Student: The target is a bacterial DUF488 domain-containing protein.

Target sequence: MKKYQLFTVGYEGRQIDEFISYLKQFNVDKLIDIREIPLSRKRGFSKTSLRIRLEQENIEYIHIKALGSPSSIRNQLRFDWNYDNFFKSYDEHLSNNMNSVKEVLDILSKGNTCIMCFERSHEKCHRNVVADKIKEYDGNGLQIRHI

Starting nanobody sequence: AVQLQASGGGFVQPGGSLRLSCAASGFTISTYWMGWFRQAPGKEREFVSAIDGDDGETYYADSVKGRFTISRDNSKNTVYLQMNSLRAEDTATYYCARITEDDGDSLYRIRSYDVWGQGTQVTVSS

Predicted structure:
Amino acid sequence: MKKYQLFTVGYEGRQIDEFISYLKQFNVDKLIDIREIPLSRKRGFSKTSLRIRLEQENIEYIHIKALGSPSSIRNQLRFDWNYDNFFKSYDEHLSNNMNSVKEVLDILSKGNTCIMCFERSHEKCHRNVVADKIKEYDGNGLQIRHI
Amino acid sequence: AVQLQASGGGFVQPGGSLRLSCAASGFTISTYWMGWFRQAPGKEREFVSAIDGDDGETYYADSVKGRFTISRDNSKNTVYLQMNSLRAEDTATYYCARITEDDGDSLYRIRSYDVWGQGTQVTVSS
Repeated sequence: MKKYQLFTVGYEGRQIDEFISYLKQFNVDKLIDIREIPLSRKRGFSKTSLRIRLEQENIEYIHIKALGSPSSIRNQLRFDWNYDNFFKSYDEHLSNNMNSVKEVLDILSKGNTCIMCFERSHEKCHRNVVADKIKEYDGNGLQIRHI
Repeated sequence: AVQLQASGGGFVQPGGSLRLSCAASGFTISTYWMGWFRQAPGKEREFVSAIDGDDGETYYADSVKGRFTISRDNSKNTVYLQMNSLRAEDTATYYCARITEDDGDSLYRIRSYDVWGQGTQVTVSS
């Protein structure tokens, strides 16, 4: 019986070969990139490079821009270091983009799915809010695994 | 030689429309992120719009969302900016640019772009 679960991951502190191997360890079929702007100075993690490497390993890459934290709220966080306001503002943004939350559930129904952003720890990352919103919206016992 | 040439600027009344063109030579636009910036007199150059070189996803500054549309025609190696509902504050020299690979800090920063076209002037005046 297939486990009903969604993975989350950050690529901070990982090189691309290590990151790909890690996804394969968990049998991830689909990676959802939830960065607003999918560019990185870290080799292999900009959108096109990442997609090519994932597809070579039969992992589908999907970018959902609307699940990214808008630059305006990231800039405010850098100014005031107020994570409570950051997560409140991001939750409002996400509530206005629930079609994208539904899209994650559709993707999840078709294979083992992982959402990705930069931060190693999910606790200071918007992916934690995304995962919680998906679990809440779904209401069917979805397990979140932060890997 | 890698070059970008912006054109299509002009004078227009508030509420009017213009379409800017950015023709590329020396490289293929379909493999690069391409963007538009603008610079009003006495101000720094600011981000307007960008289009993804992979699958054509588009990005807009908040000030232009819903009014401006970026697009490209790969057969003509050209990026466009359709500007509708123009306002006096849209008056600026508009520049097109090609991104260099950079970290994901900001698509909005001029240092993320390595090739710049000459500007085309847009003037919106009542």

Tutor: Every structure and binding effect we discuss is computed, not measured.

Student: The first mutant changes the binder's tryptophan 33 to tyrosine, aspartate 102 to glycine and arginine 111 to glutamate. What happens?

Tutor: Trp33 rests on target Pro38 and Leu39, Asp102 shares a backbone hydrogen bond with target Ser40, and Arg111 has no lasting contact. The mutant ranks lower, so the start remains the current lead. No reliable complex emerges to show which mutation is responsible.

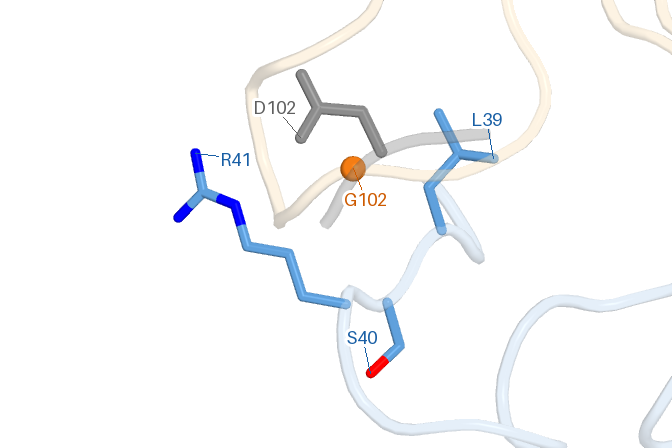
Aspartate 102 to glycine is shown near target Leu39, Ser40 and Arg41, with the old residue gray, the new orange and the target blue. In every panel, a dashed line is a polar contact in that particular model; only those that persist from model to model count as bonds in the text.

Student: What about aspartate 103 to tryptophan with serine 106 to tyrosine?

Tutor: Asp103 forms a salt bridge with target Arg41, while Ser106 has no regular partner. This is a predicted loss, and neither mutation stays. The binding position is uncertain, though two added aromatic rings may be hard to accommodate together.

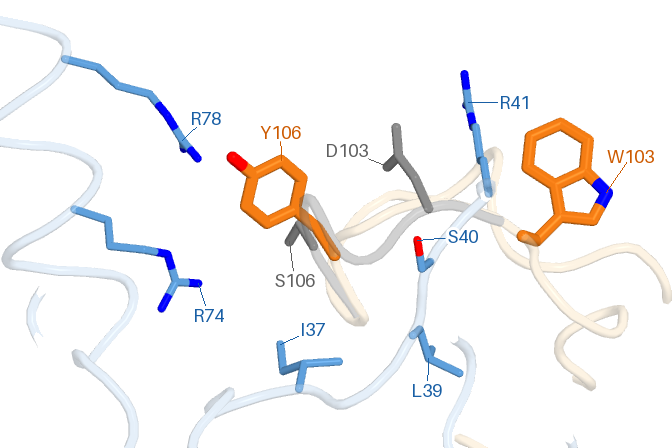
Aspartate 103 to tryptophan and serine 106 to tyrosine are overlaid on the earlier pose near target Leu39 and Arg41.

Student: And aspartate 54 to serine, glycine 104 to glutamate and serine 106 to threonine?

Tutor: Asp54 touches target Thr48 and pairs with target Arg51, Gly104 hydrogen-bonds to the backbone of target Leu39, and Ser106 is free. Predicted binding is much weaker, so the lead stands. There is no dependable structure, but the CDR3 loop may need glycine's flexibility at 104.

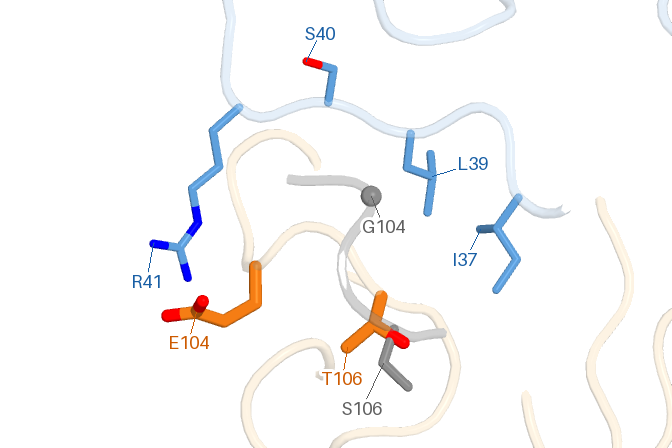
Glycine 104 to glutamate and serine 106 to threonine are overlaid on the earlier pose near target Ile37 and Leu39.

Student: How about aspartate 52 to isoleucine, aspartate 54 to arginine and aspartate 102 to threonine?

Tutor: Asp52 and Asp54 form salt bridges with target Lys47 and Arg51 respectively, and Asp102 bonds to the backbone of target Ser40. The mutant ranks far lower and is dropped. It cannot be placed reliably; plausibly, Lys47 loses a partner while the new arginine repels Arg51.

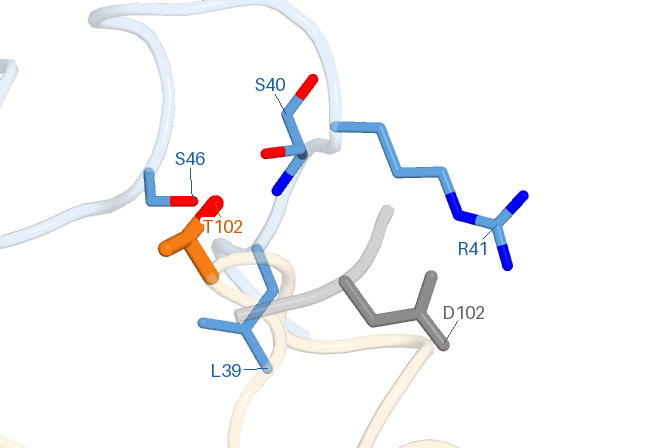
Aspartate 102 to threonine is overlaid on the earlier pose near target Ser40 and Arg41.

Student: What comes of tyrosine 59 to tryptophan, aspartate 102 to glycine and aspartate 103 to glutamate?

Tutor: Tyr59 lies against target Lys65, and the aspartates meet target Ser40 and Arg41. This is a predicted gain, and it becomes the current lead. On the target, Trp59 covers Pro38 as well as Lys65 and hydrogen-bonds to the backbone of Glu36. Gly102 keeps the Ser40 bond, which needs no side chain, and Glu103 bonds to Arg41's backbone. The larger ring may help, even though binder Asp105 now sits near the like-charged Glu36, but no mutation is isolated.

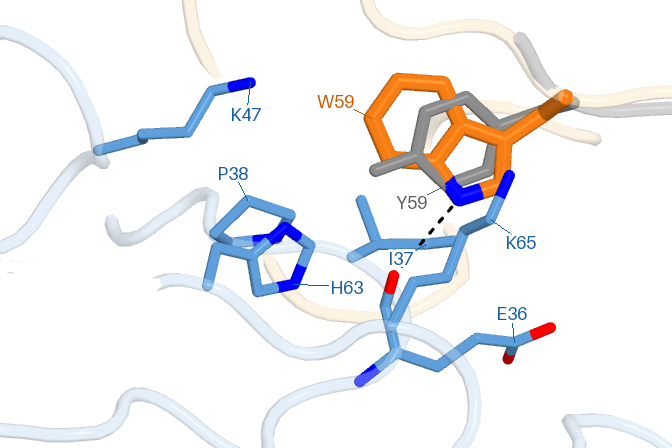
Tyrosine 59 to tryptophan is shown with target Glu36, Pro38 and Lys65.

Student: From that lead, what about aspartate 52 to histidine and tryptophan 59 to methionine?

Tutor: Asp52 pairs with target Lys47, and Trp59 spans target Glu36, Pro38 and Lys65. The pair is predicted to diminish binding sharply and is discarded. No trustworthy pose results, but histidine lacks the negative charge and methionine lacks the ring and its hydrogen-bond donor, so either could matter.

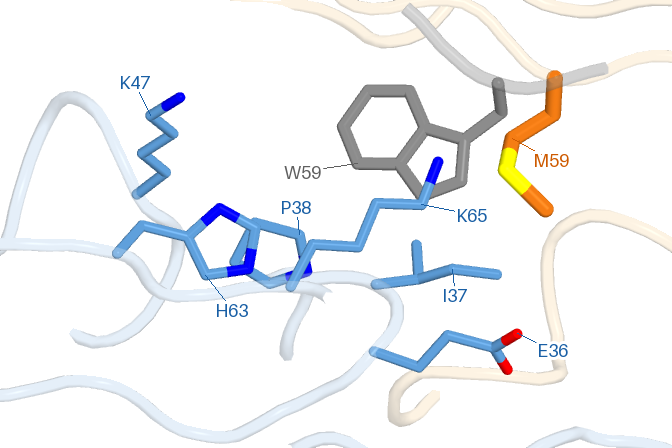
Tryptophan 59 to methionine appears beside target Glu36, Pro38 and Lys65.

Student: And glutamate 57 to leucine with threonine 58 to glutamate?

Tutor: Glu57 has a salt bridge to target Lys47 and a hydrogen bond to target His63, while Thr58's backbone bonds to target Lys65. The predicted loss is large, leaving the lead unchanged. The complex is unresolved, but an acid moved one position along probably cannot reach the same partners.

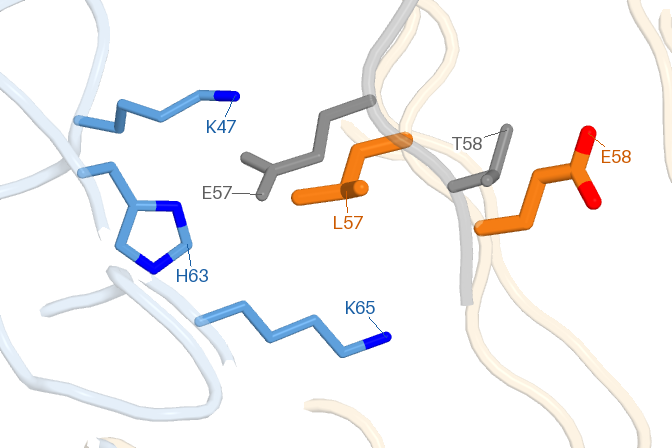
Glutamate 57 to leucine and threonine 58 to glutamate appear with target Lys47, His63 and Lys65.

Student: How does glutamate 103 to tyrosine fare with serine 106 to methionine?

Tutor: Glu103 leans on target Arg41 and bonds to its backbone; Ser106 is still unengaged. This mutant is expected to be a much weaker binder and is set aside. Tyr103 only grazes target Ser40, Arg41 and Arg43, and Met106 finds no stable partner. Despite some added packing elsewhere, binder Asp54 loses a hydrogen bond to target Thr48 and binder Asp105 a salt bridge to target Arg74, which may contribute.

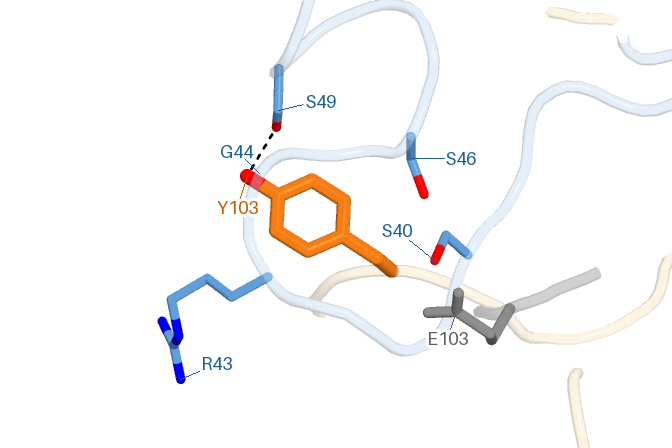
Glutamate 103 to tyrosine is shown near target Ser40 and Arg43, with the old binder overlaid on the new pose.

Student: What about glutamate 103 to alanine, leucine 107 to isoleucine and arginine 109 to isoleucine?

Tutor: Glu103 meets target Arg41, Leu107 rests on target Ile37, and Arg109 sits near the similarly charged target Arg78. The combination ranks far lower, so the lead holds. With no reliable pose, one can only guess that disturbed loop packing outweighs any relief from repulsion.

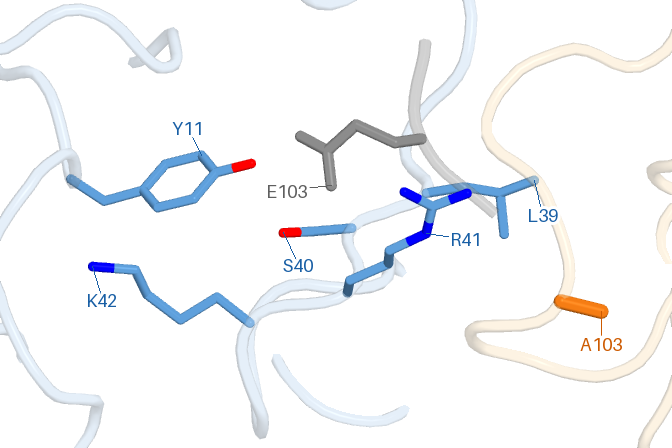
Glutamate 103 to alanine is overlaid on the earlier pose near target Ser40, Arg41 and Lys42.

Student: And tryptophan 59 to aspartate with tyrosine 108 to leucine?

Tutor: Trp59 covers target Pro38 and Lys65, Tyr108 covers target Ile37 and Ser71, and both hydrogen-bond to target Glu36. Predicted binding is far weaker, and both mutations are dropped. The geometry is uncertain, but removing two aromatic rings probably sacrifices considerable packing.

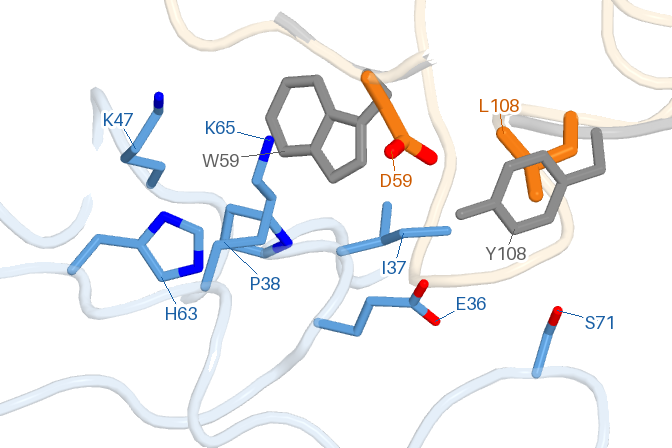
Tryptophan 59 to aspartate and tyrosine 108 to leucine are overlaid on the earlier pose near target Glu36, Ile37 and Pro38.

Student: What follows from tryptophan 33 to tyrosine, glutamate 57 to aspartate and glutamate 101 to aspartate?

Tutor: Trp33 sits on target Pro38 and Leu39, Glu57 holds target Lys47 and His63, and Glu101 brushes target Arg41. The result is a predicted loss, so the lead stays. Tyr33 keeps only Leu39, Asp57 switches to target Lys65, and Asp101 hardly reaches the target. Side-chain reach seems to matter even when charge or aromatic character is preserved.

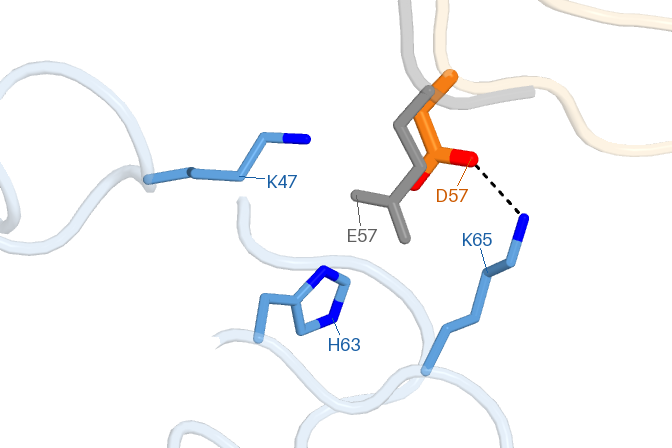
Glutamate 57 to aspartate is shown among target Lys47, His63 and Lys65.

Student: How about glutamate 57 to threonine, glycine 104 to leucine and tyrosine 108 to leucine?

Tutor: Glu57 engages target Lys47 and His63, Gly104 skims target Ile37, Leu39 and Arg74, and Tyr108 meets target Glu36, Ile37 and Ser71. This mutant ranks far below the current lead and goes no further. No clear pose distinguishes between lost charge, lost packing and a crowded loop as causes.

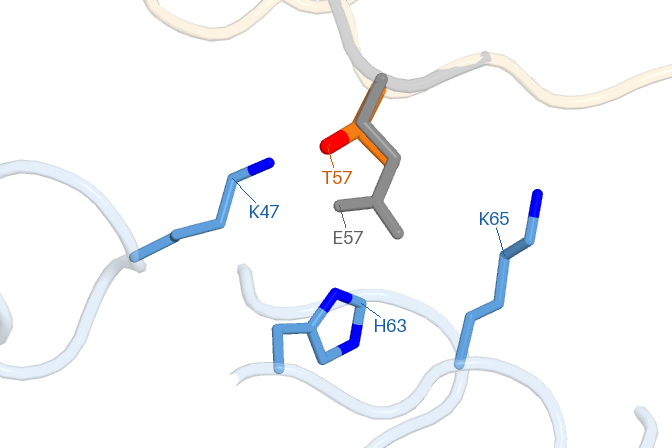
Glutamate 57 to threonine is overlaid on the earlier pose near target Lys47 and His63.

Student: And tryptophan 33 to phenylalanine, aspartate 54 to leucine and aspartate 55 to serine?

Tutor: Trp33 contacts target Pro38 and Leu39, Asp54 bonds to target Thr48 and Arg51, and Asp55 pairs with target Lys47. These mutations are predicted to diminish binding greatly, and none is kept. The arrangement is unclear, but a smaller ring and one less acid at Lys47 are plausible costs.

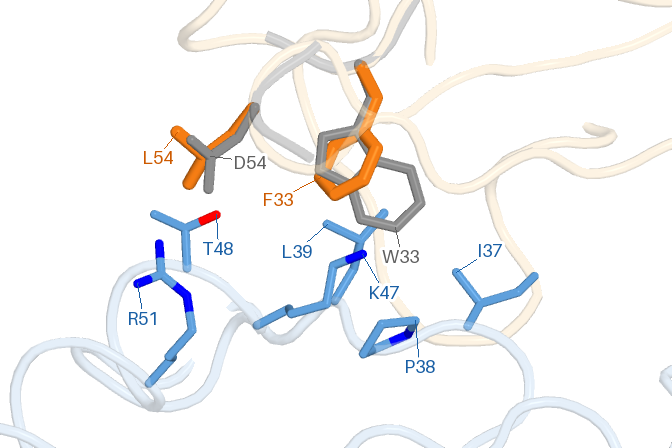
Tryptophan 33 to phenylalanine and aspartate 54 to leucine appear with target Pro38, Leu39, Thr48 and Arg51.

Student: What about aspartate 54 to serine with glutamate 103 to tryptophan?

Tutor: Asp54 has a hydrogen bond to target Thr48 and a salt bridge to target Arg51, and Glu103 holds target Arg41. The mutant is expected to be a stronger binder and becomes the current lead. Both new residues touch those partners only lightly, and the binder loses Gly102's bond to target Ser40 and Asp105's bridge to target Arg74. However, binder Trp33 now reaches target Lys47, binder Glu101 engages target Ser46 and Thr48, and Asp105 leaves target Glu36. The benefit may come from this resettling. Ser54 and Trp103 each appeared in lower-ranked mutants, so context seems to matter.

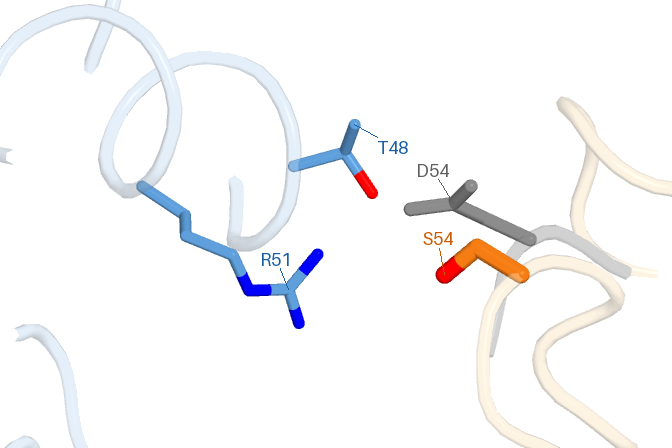
Aspartate 54 to serine is shown beside target Thr48 and Arg51.

Student: And tryptophan 59 to tyrosine with tyrosine 108 to proline?

Tutor: Trp59 still spans target Glu36, Pro38 and Lys65, while Tyr108 lies on target Ile37 and Ser71. A large predicted loss leaves the lead in place. No convincing complex forms; tyrosine may cover less surface, and proline may distort the loop.

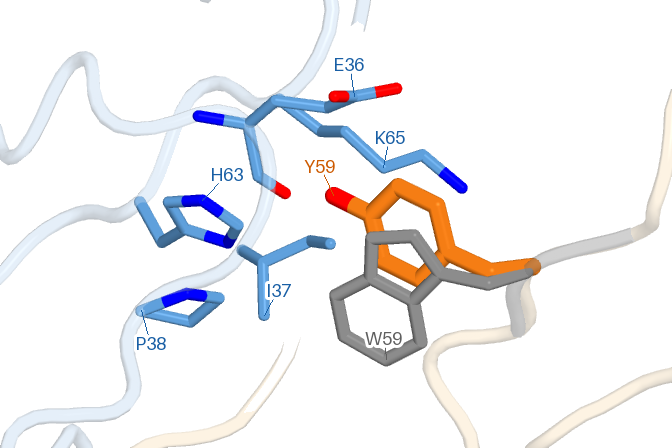
Tryptophan 59 to tyrosine is overlaid on the earlier pose near target Glu36, Pro38 and Lys65.

Student: How about tryptophan 103 to leucine with serine 106 to aspartate?

Tutor: Trp103 just brushes target Arg41, as Ser106 does target Leu39. The pair is predicted to boost binding, giving a new current lead. Leu103 remains at the edge of Arg41, and Asp106 grazes target Ile37. Such faint contacts do not explain the gain.

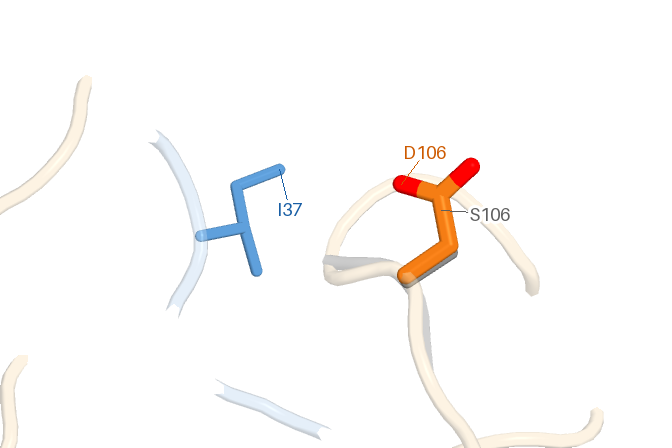
Serine 106 to aspartate appears next to target Ile37.

Student: What about tryptophan 59 to tyrosine, glutamate 101 to aspartate and glycine 104 to tyrosine?

Tutor: Trp59 retains target Glu36, Pro38 and Lys65. Glu101 now rests on target Ser46 and hydrogen-bonds to the backbones and side chains of target Thr48 and Ser49, while Gly104 skims target Leu39, Ser40 and Arg41. Predicted binding is much weaker, so the lead is retained. The pose is undetermined, but a shorter acid might miss those bonds, and either tyrosine could fit poorly.

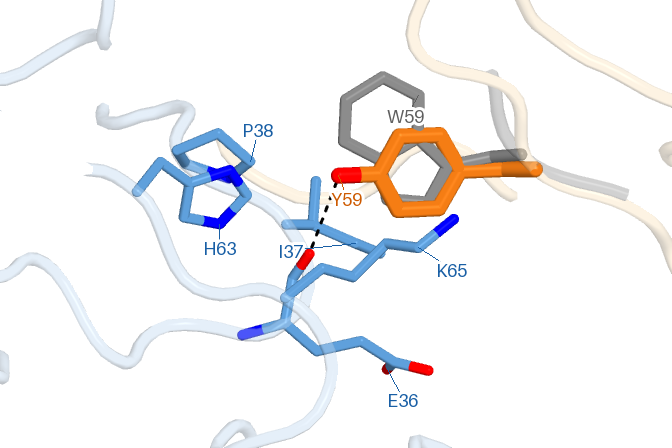
Tryptophan 59 to tyrosine is shown with target Glu36, Pro38 and Lys65.

Student: Which design ranks highest overall?

Tutor: The current lead, which ranks far above the start. It carries aspartate 54 to serine, tyrosine 59 to tryptophan, aspartate 102 to glycine, aspartate 103 to leucine and serine 106 to aspartate, and its interface is modelled with confidence.

Final sequence: AVQLQASGGGFVQPGGSLRLSCAASGFTISTYWMGWFRQAPGKEREFVSAIDGSDGETWYADSVKGRFTISRDNSKNTVYLQMNSLRAEDTATYYCARITEGLGDDLYRIRSYDVWGQGTQVTVSS

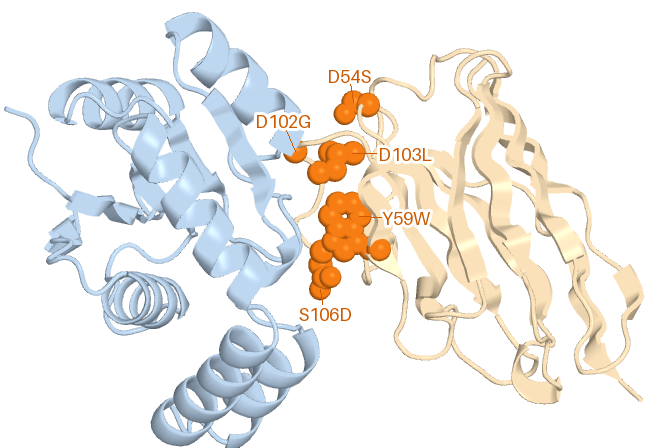
The whole complex shows the target in pale blue and the binder in pale orange, with side chains that differ from the start as orange spheres.

Student: So what does this target want from a binder?

Tutor: The predictions favor acids at binder positions 52, 55 and 57 around target Lys47, with glutamate at 57 also reaching target His63. They favor tryptophans at binder positions 33 and 59, whose broad rings cover target Pro38, Leu39, Lys47 and Lys65 between them, supported by Thr58's backbone bond. In the binder's CDR3, Glu101 hydrogen-bonds to target Thr48 and Ser49, Asp105 pairs with target Arg41, and hydrophobic Leu107 rests on target Ile37 and Leu39. Binder positions 54 and 103 need not stay acidic.

They disfavor removing the acids around Lys47, shortening the binder's Glu57 or Glu101, shrinking its aromatics at 33, 59 or 108, and enlarging its Gly104. Because every mutant combines mutations, each of these preferences remains an inference.